The target was a DUF2059 domain-containing protein.

Target sequence: MIRTLAKPLAVLGVLVALSSGAAAQEFAKDHIASARAAIEASRVSEGFDNILLMVAQQTKGLFQRSNPALMPTIEEVTNKVAIDMAARRVDLDKEIQRIWASKFSKAELDEIAKFYNSAVGKKLANETQAMVAASAQFVVKWQQQLSQDMVAKVREEMKARGHAL

Starting binder sequence: SSPLREAVMAILEAGKAFVNPSVYSKLKKAIEKTLDIIEEDPDDEDAKDLLDYYLQIFDSFKNQ

Backbone model:
């Protein structure tokens, strides 16, 4: 039993052992390539594409509010600094790939990529952001109604116990 | 120059008029450096991803 599992794991185990025992989370290049493919197919990292420019806008606002006479200069400098920092996206992508490689074997990542490249998988990847956003809007309304009703019911029960809240 | 470089430079030239000149100059230099890396090592997937990202940033600045 253990010898049978060890034999298939020994063939993949060179890669699995590298992925599970690596300090600084070193993974085989093909394991990382499979993680990259799965991340791309699922489209999960596309939500990060605008973070650089969003941070640039926040940074402009911080300095422009305190220095309104310098608004054009702050805008130019901030845009140039943001462009200089854009290459840091490579570091983010590498870390996301390492996170996925730490959670899934190469074979599992290949299965994930295959799923998201299927017709229903592509539809799921394409629709997930809209479904999450619509769900979040309803959750806000649900939470507000829950809060209003809970406050009213707590007041009723406290009044029934002789406390006017 | 490579066909990739020619295609990318054509994209930049077509959009140049819609981007602040200092932003354009900075982005063009970054893109040219990234193209140099890709041409030296065509298997550098990080450099290819970075090129795509710079082109997305360029497109975002065309709308400002």
């Amino acid at each position: 039993m253990i010898r049978t599992l060890a034999k298939p794991l020994a063939v993949l185990g060179v890669l699995v052992a590298l992925s599970s025992g690596a300090a600084a989370q070193e993974f085989a290049k093909d394991h990382i390539a499979s993680a990259r493919a799965a991340i791309e197919a699922s489209r999960v990292s596309e939500g990060f594409d605008n973070i650089l420019l969003m941070v640039a806008q926040q940074t402009k606002g911080l300095f422009q509010r305190s220095n309104p006479a310098l608004m054009p200069t702050i805008e130019e400098v901030t845009n140039k600094v943001a462009i200089d920092m854009a290459a840091r996206r490579v570091d983010l992508d590498k870390e996301i790939q390492r996170i996925w490689a730490s959670k899934f074997s190469k074979a599992e990542l290949d299965e994930i990529a295959k799923f998201y490249n299927s017709a229903v998988g592509k539809k799921l990847a394409n629709e997930t952001q809209a479904m999450v956003a619509a769900s979040a809007q309803f959750v806000v309304k649900w939470q507000q109604q829950l809060s209003q009703d809970m406050v009213a019911k707590v007041r009723e029960e406290m009044k029934a116990r002789g406390h006017a809240l | 120059s490579s066909p990739l470089r020619e295609a990318v430079m054509a994209i930049l030239e077509a959009g140049k008029a819609f981007v602040n000149p200092s932003v354009y100059s900075k982005l063009k230099k970054a893109i040219e450096k990234t193209l140099d890396i890709i041409e030296e090592d065509p298997d550098d997937e990080d450099a290819k991803d970075l090129l795509d990202y710079y082109l997305q940033i360029f497109d975002s600045f065309k709308n400002q």

All structures and binding effects described here came from computation, and none was measured in a laboratory.

## Variant 1: I57Q

Modeling suggested that, upon I57Q, the binder lost affinity for the target. I57, in the binder's third helix, had only grazed target L52 and A86, and the glutamine variant could not be placed reliably. A polar amide may have suited this nonpolar patch poorly in the starting design, which remained the reference.

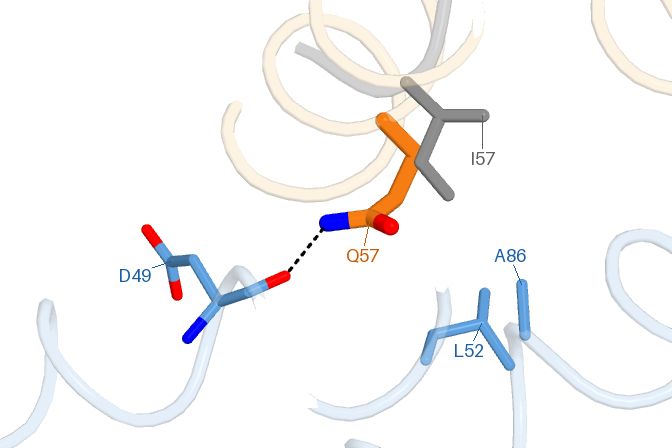
I57Q near target D49, L52 and A86, with the old side chain in gray, the new one in orange and target residues in blue. In every panel, a dashed line is a polar contact in that particular model; the text counts only contacts that most of the models share.

## Variant 2: Y53K

According to the prediction, the Y53K variant bound far worse than the reference. Y53, also in helix 3, had rested against target D49 and R89 and hydrogen-bonded to that aspartate's backbone. Lysine left the binding mode uncertain, perhaps because it removed a broad ring and brought positive charge near R89.

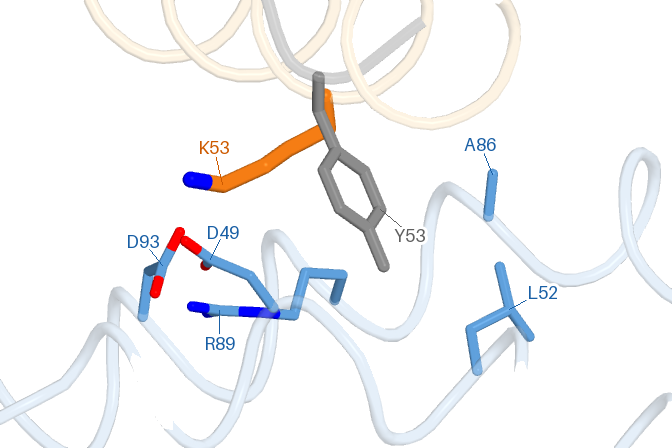
Y53K with target D49, L52, A86, R89 and D93.

## Variant 3: L27I

Carrying L27I, the binder outperformed the reference in predicted binding. Both side chains lay against target I83 from helix 2, but nearby, binder S22 gained a hydrogen bond to target K80 and binder V23 reached target E76. Isoleucine's different branching may have reseated the helix. This variant became the reference.

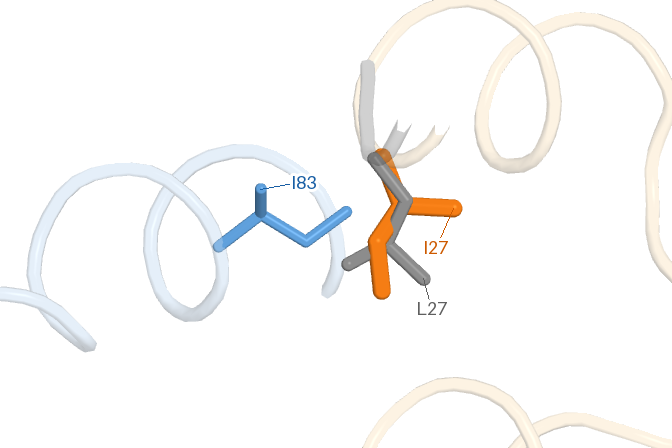
L27I beside target I83.

## Variant 4: I27N, Y53G and S60N

The combination of I27N, Y53G and S60N was flagged as a probably looser binder than the reference. N27 still met target I83, and N60 in helix 3 touched target L53 more fully than serine had. Glycine, however, kept none of Y53's contacts with target D49, L52, A86 and R89. Losing the ring was a plausible cause, though the mutations were not separated. None was kept.

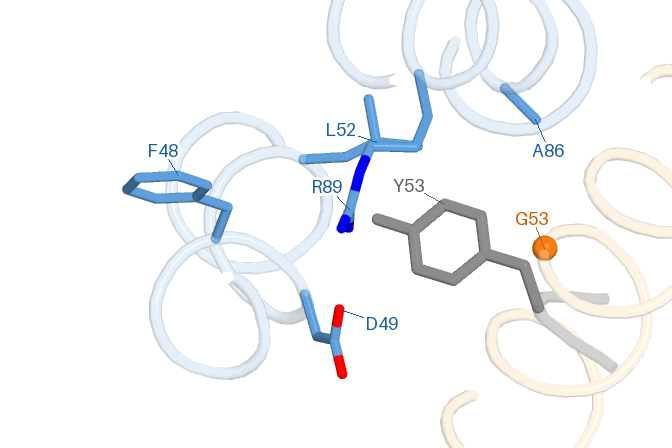
Y53G with target F48, D49, L52, A86 and R89.

## Variant 5: I57Q

With I57Q in place, this time alongside I27, the target was predicted to be engaged better than by the reference. Isoleucine had only brushed target L52, L53 and A86, whereas glutamine hydrogen-bonded to the backbone of target A82. Binder L50 also shifted from target A87 toward A86. The mutation that had hurt earlier became part of the reference, suggesting that its value depended on how the rest of the binder sat.

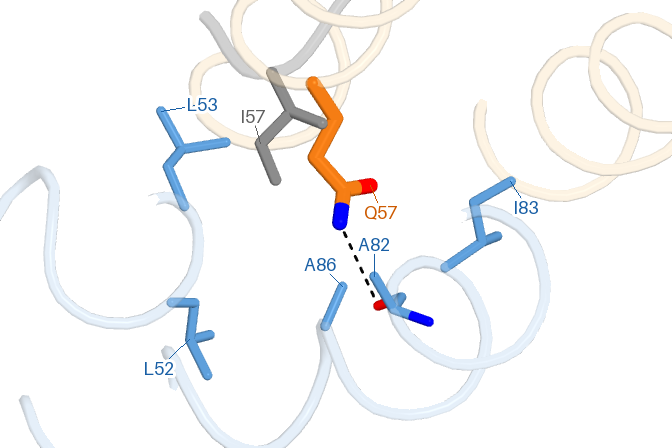
I57Q with target L52, L53, A82, I83 and A86.

## Variant 6: L50K

Modeling suggested that L50K cost the binder much of its affinity. From helix 3, leucine had covered target A86 and V90, while lysine only skimmed V90. These small hydrophobic residues offered nothing to compensate a charge, which probably explained the loss.

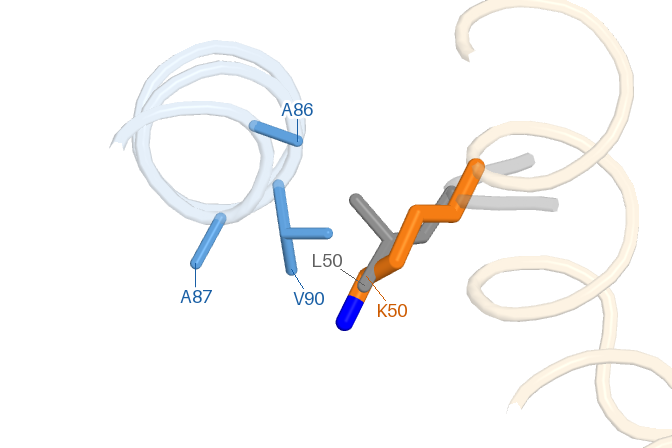
L50K with target A86, A87 and V90.

## Variant 7: Q64V

The prediction had the Q64V variant binding far worse than the reference. Q64, the binder's last residue, had leaned on target E75 from beyond helix 3. With valine, no dependable binding mode emerged. A short hydrophobic side chain may have been a poor partner for this polar edge of the site.

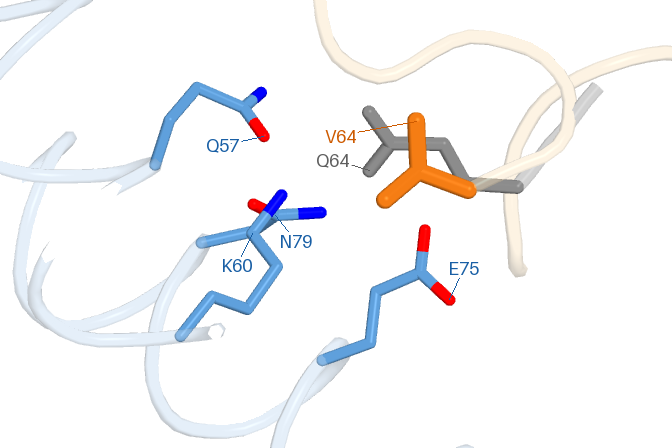
Q64V, laid onto the earlier design's pose, with target Q57, K60, E75 and N79.

## Variant 8: K26N

The binder carrying K26N fell far short of the reference in modeled binding. K26, in helix 2, had stretched along target K80 and I83 and formed a salt bridge with target D84. Asparagine, shorter and neutral, was unlikely to do either job, and the complex could no longer be modeled with confidence.

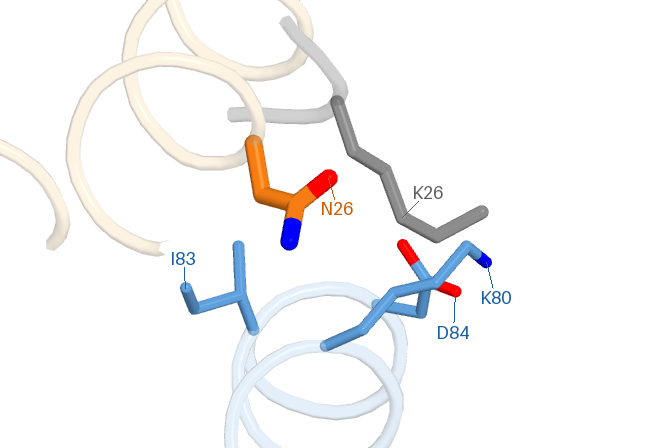
K26N with target K80, I83 and D84.

## Variant 9: Y54A

For Y54A, the forecast was much looser binding than the reference. The helix 3 tyrosine had pressed against target A86, and without it the binder's placement was unresolved. An alanine facing another alanine may have left a gap, although the ring could also have supported the binder's own fold.

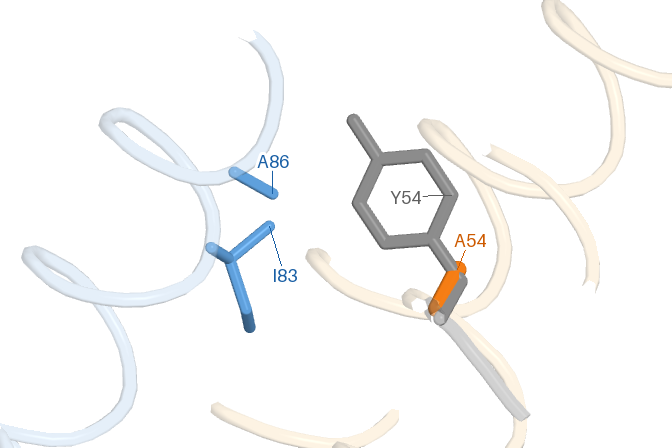
Y54A, laid onto the earlier design's pose, with target I83 and A86.

## Variant 10: Q64L

With Q64L in place, the modeled binder engaged the target far worse than the reference did. Like valine, leucine replaced the glutamine next to target E75 and gave no trustworthy complex. Since the longer side chain did not help, the shared loss of the polar amide seemed the likelier cause.

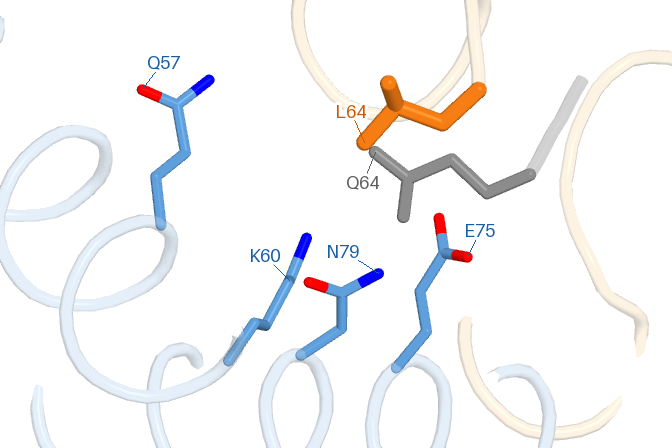
Q64L with target Q57, K60, E75 and N79.

## Variant 11: V23S, D46L and Q56R

Modeling suggested that, upon V23S, D46L and Q56R, the binder's affinity dropped sharply. V23 in helix 2 had contacted target E76 and N79. In helix 3, D46 had formed salt bridges with target R36 and K94 and touched V90, while Q56 had lightly met target N50 and L53. The variant found no settled position. Losing the salt bridges could have contributed, but no single mutation could be blamed.

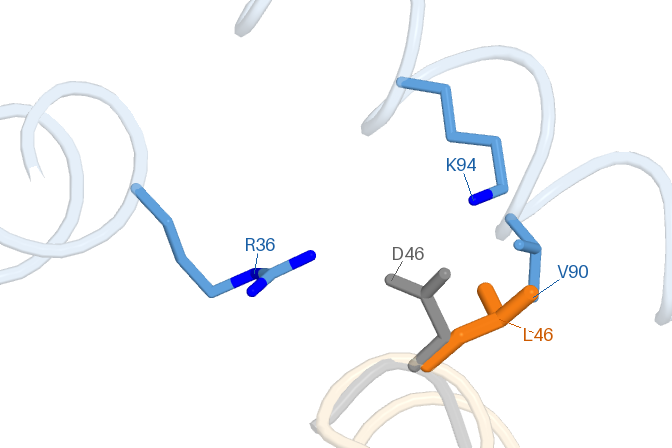
D46L, laid onto the earlier design's pose, with target R36, V90 and K94.

## Variant 12: Q57Y

According to the prediction, the Q57Y variant bound better than the reference. Tyrosine gave up the hydrogen bond to target A82 but settled against target L52, L53 and A86, apparently filling a patch that isoleucine had hardly reached. Binder Y53 left those same residues, hydrogen-bonded to target R89 and met V90. This variant became the reference.

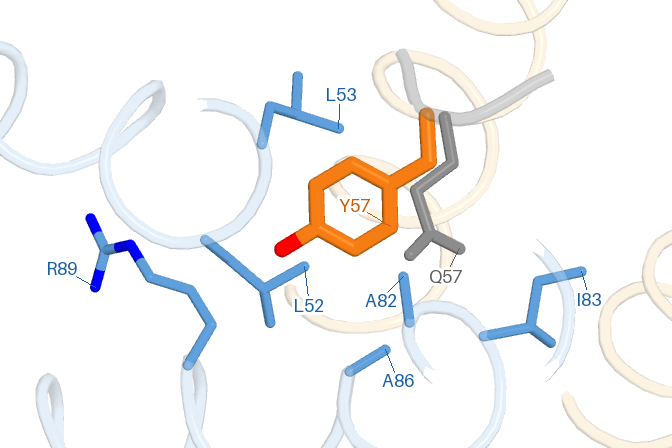
Q57Y with target L52, L53, A82, I83, A86 and R89.

## Variant 13: I27Y

Carrying I27Y, the binder underperformed the reference in computed binding. Tyrosine still touched target I83, but binder Y53 lost its hydrogen bond to target R89, and binder Q56 lost one to the backbone of target D49. The larger side chain may have displaced the binder enough to disturb helix 3.

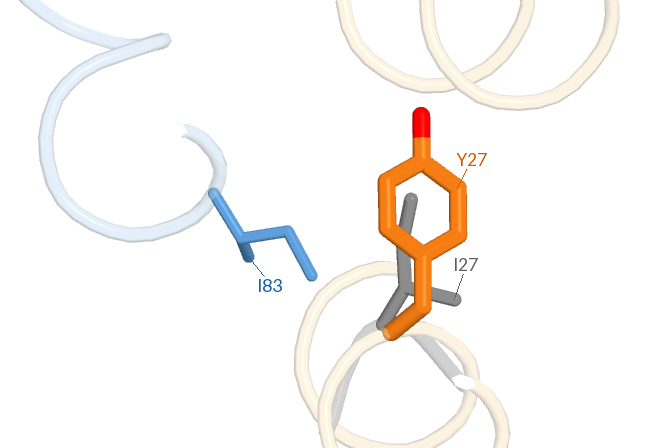
I27Y beside target I83.

## Variant 14: Y57F

Y57F was flagged as probably binding far more loosely than the reference. Phenylalanine kept the contacts with target L52, L53 and A86 and added A82 and I83. Elsewhere, binder L50 left target V90 and binder Y53 lost its bond to target R89. The missing hydroxyl had shown no hydrogen bond to the target, so the local contacts did not explain so large a loss.

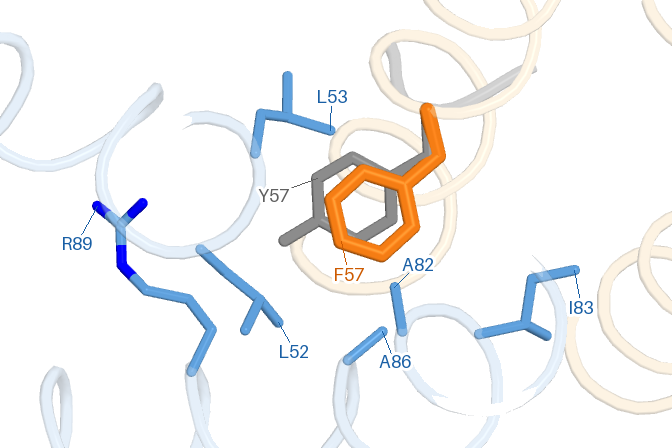
Y57F with target L52, L53, A82, I83, A86 and R89.

## Variant 15: L50M

With L50M in place, predicted engagement of the target was worse than the reference's. Methionine retained target A86 and V90 and reached A87, but binder Q56 lost its bond to the backbone of target D49. Hydrophobicity alone seemed insufficient here, and leucine's branched, less flexible shape may have fitted better.

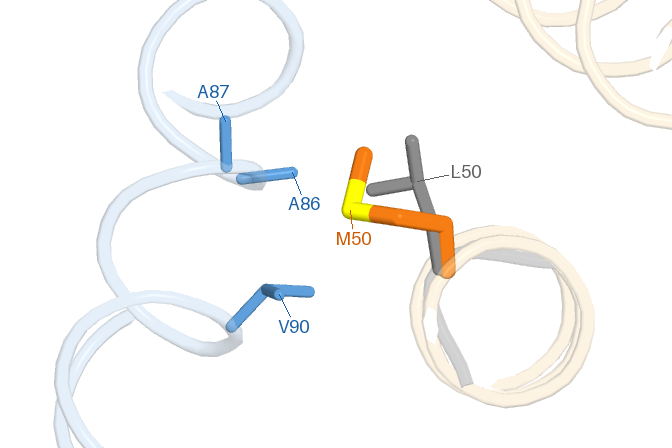
L50M with target A86, A87 and V90.

## Variant 16: D46Q

Modeling suggested that, upon D46Q, the binder lost a great deal of affinity. Glutamine still touched target V90, but the salt bridges to target R36 and K94 disappeared. This single mutation pointed to the negative charge as important, since a neutral polar side chain could not stand in for it.

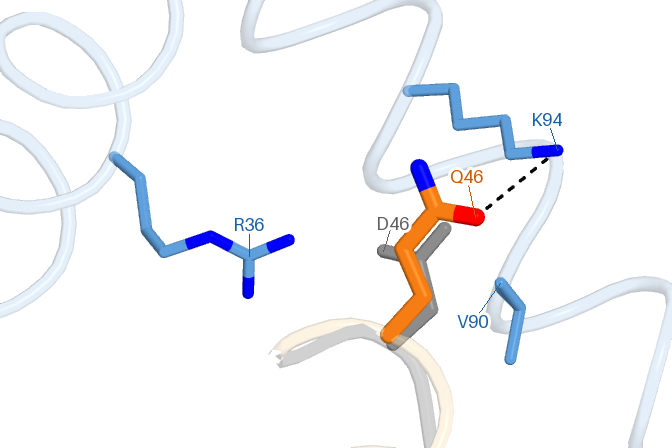
D46Q with target R36, V90 and K94.

## Variant 17: I27A, A30F and S60Y

The variant with I27A, A30F and S60Y was predicted to bind better than the reference. A27 largely withdrew from target I83, while F30, one turn along helix 2, made the firm contact that alanine there had lacked. Y60 kept serine's contact with target L53 and added a hydrogen bond to target Q57, though binder Q64 lost one to target K60. The mutations could not be credited individually, and all entered the reference.

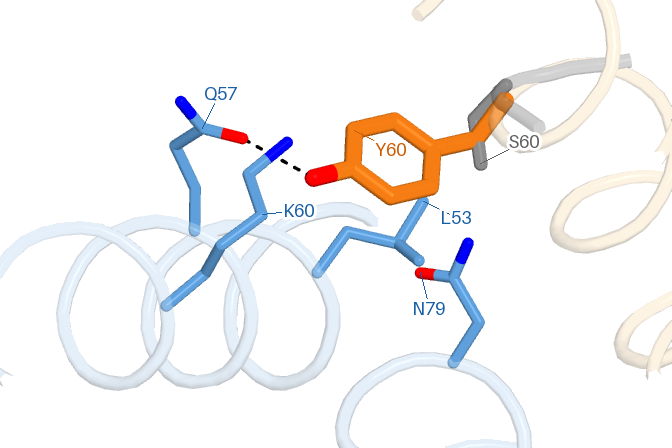
S60Y with target L53, Q57, K60 and N79.

## Variant 18: Y57Q

With Y57Q, the binder fell well below the reference in predicted binding. Restoring glutamine removed the ring lying against target L52, L53 and A86, and the complex became uncertain. Glutamine had now helped in only one setting, making tyrosine look the more dependable choice.

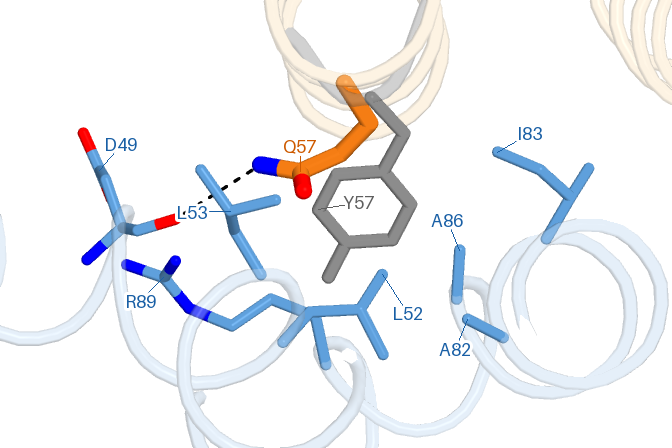
Y57Q with target D49, L52, L53, A82, I83, A86 and R89.

## Variant 19: Q56Y

For Q56Y, the forecast was looser binding than the reference. Tyrosine preserved the contacts with target D49 and L53 but lost glutamine's hydrogen bonds to target N50 and the D49 backbone. The amide seemed more useful here than extra bulk, and the mutation was dropped.

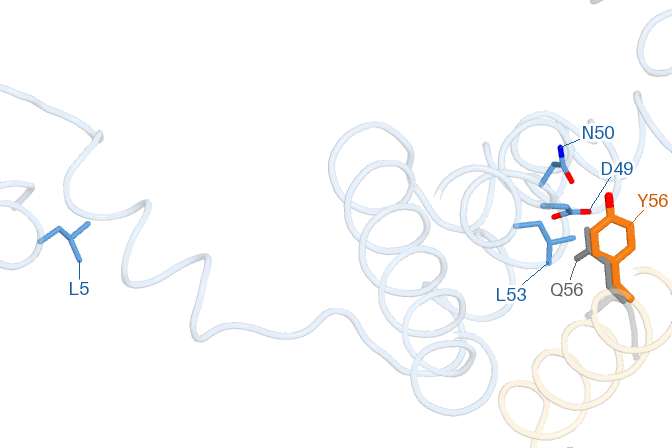
Q56Y with target L5, D49, N50 and L53.

## What the predictions favored

The best design was variant 17, which differed from the start by L27A, A30F, I57Y and S60Y. It had a confidently modeled interface and was predicted to bind far better than the starting binder.

Final sequence: SSPLREAVMAILEAGKAFVNPSVYSKAKKFIEKTLDIIEEDPDDEDAKDLLDYYLQYFDYFKNQ

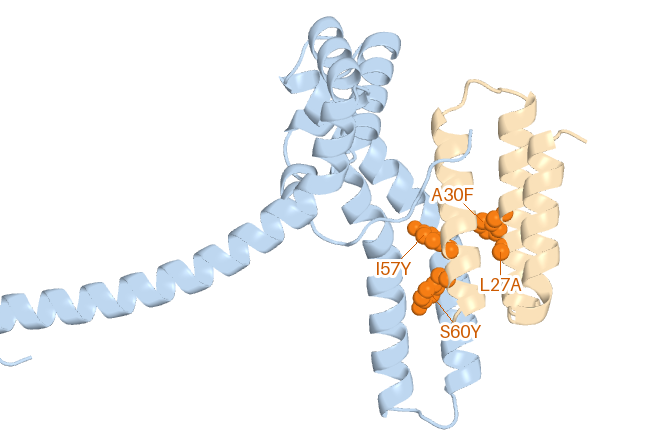
The final complex, with the target in pale blue, the binder in pale orange and side chains that differ from the start as orange spheres.

The predictions favored covering the target's hydrophobic L52, L53, I83, A86 and V90 with well-fitted side chains: leucine at binder position 50 and tyrosines at 54 and 57, with binder Y53 also hydrogen-bonding to target R89 and D93. The binder's A27, F30 and Y60 were supported only as a set.

Around this patch, the models preferred matched polar groups: an acid at binder 46 facing target K94, a long basic residue at 26 for target D84, and glutamines at 56 and 64 for target D49/N50 and E75/N79, respectively.

They argued against lysine at binder 50 or 53, neutralizing 26 or 46, shrinking 54, and aliphatic residues at 64. Extra contact alone was no guide either, since methionine at 50 and phenylalanine at 57 each touched more of the target yet lowered predicted affinity.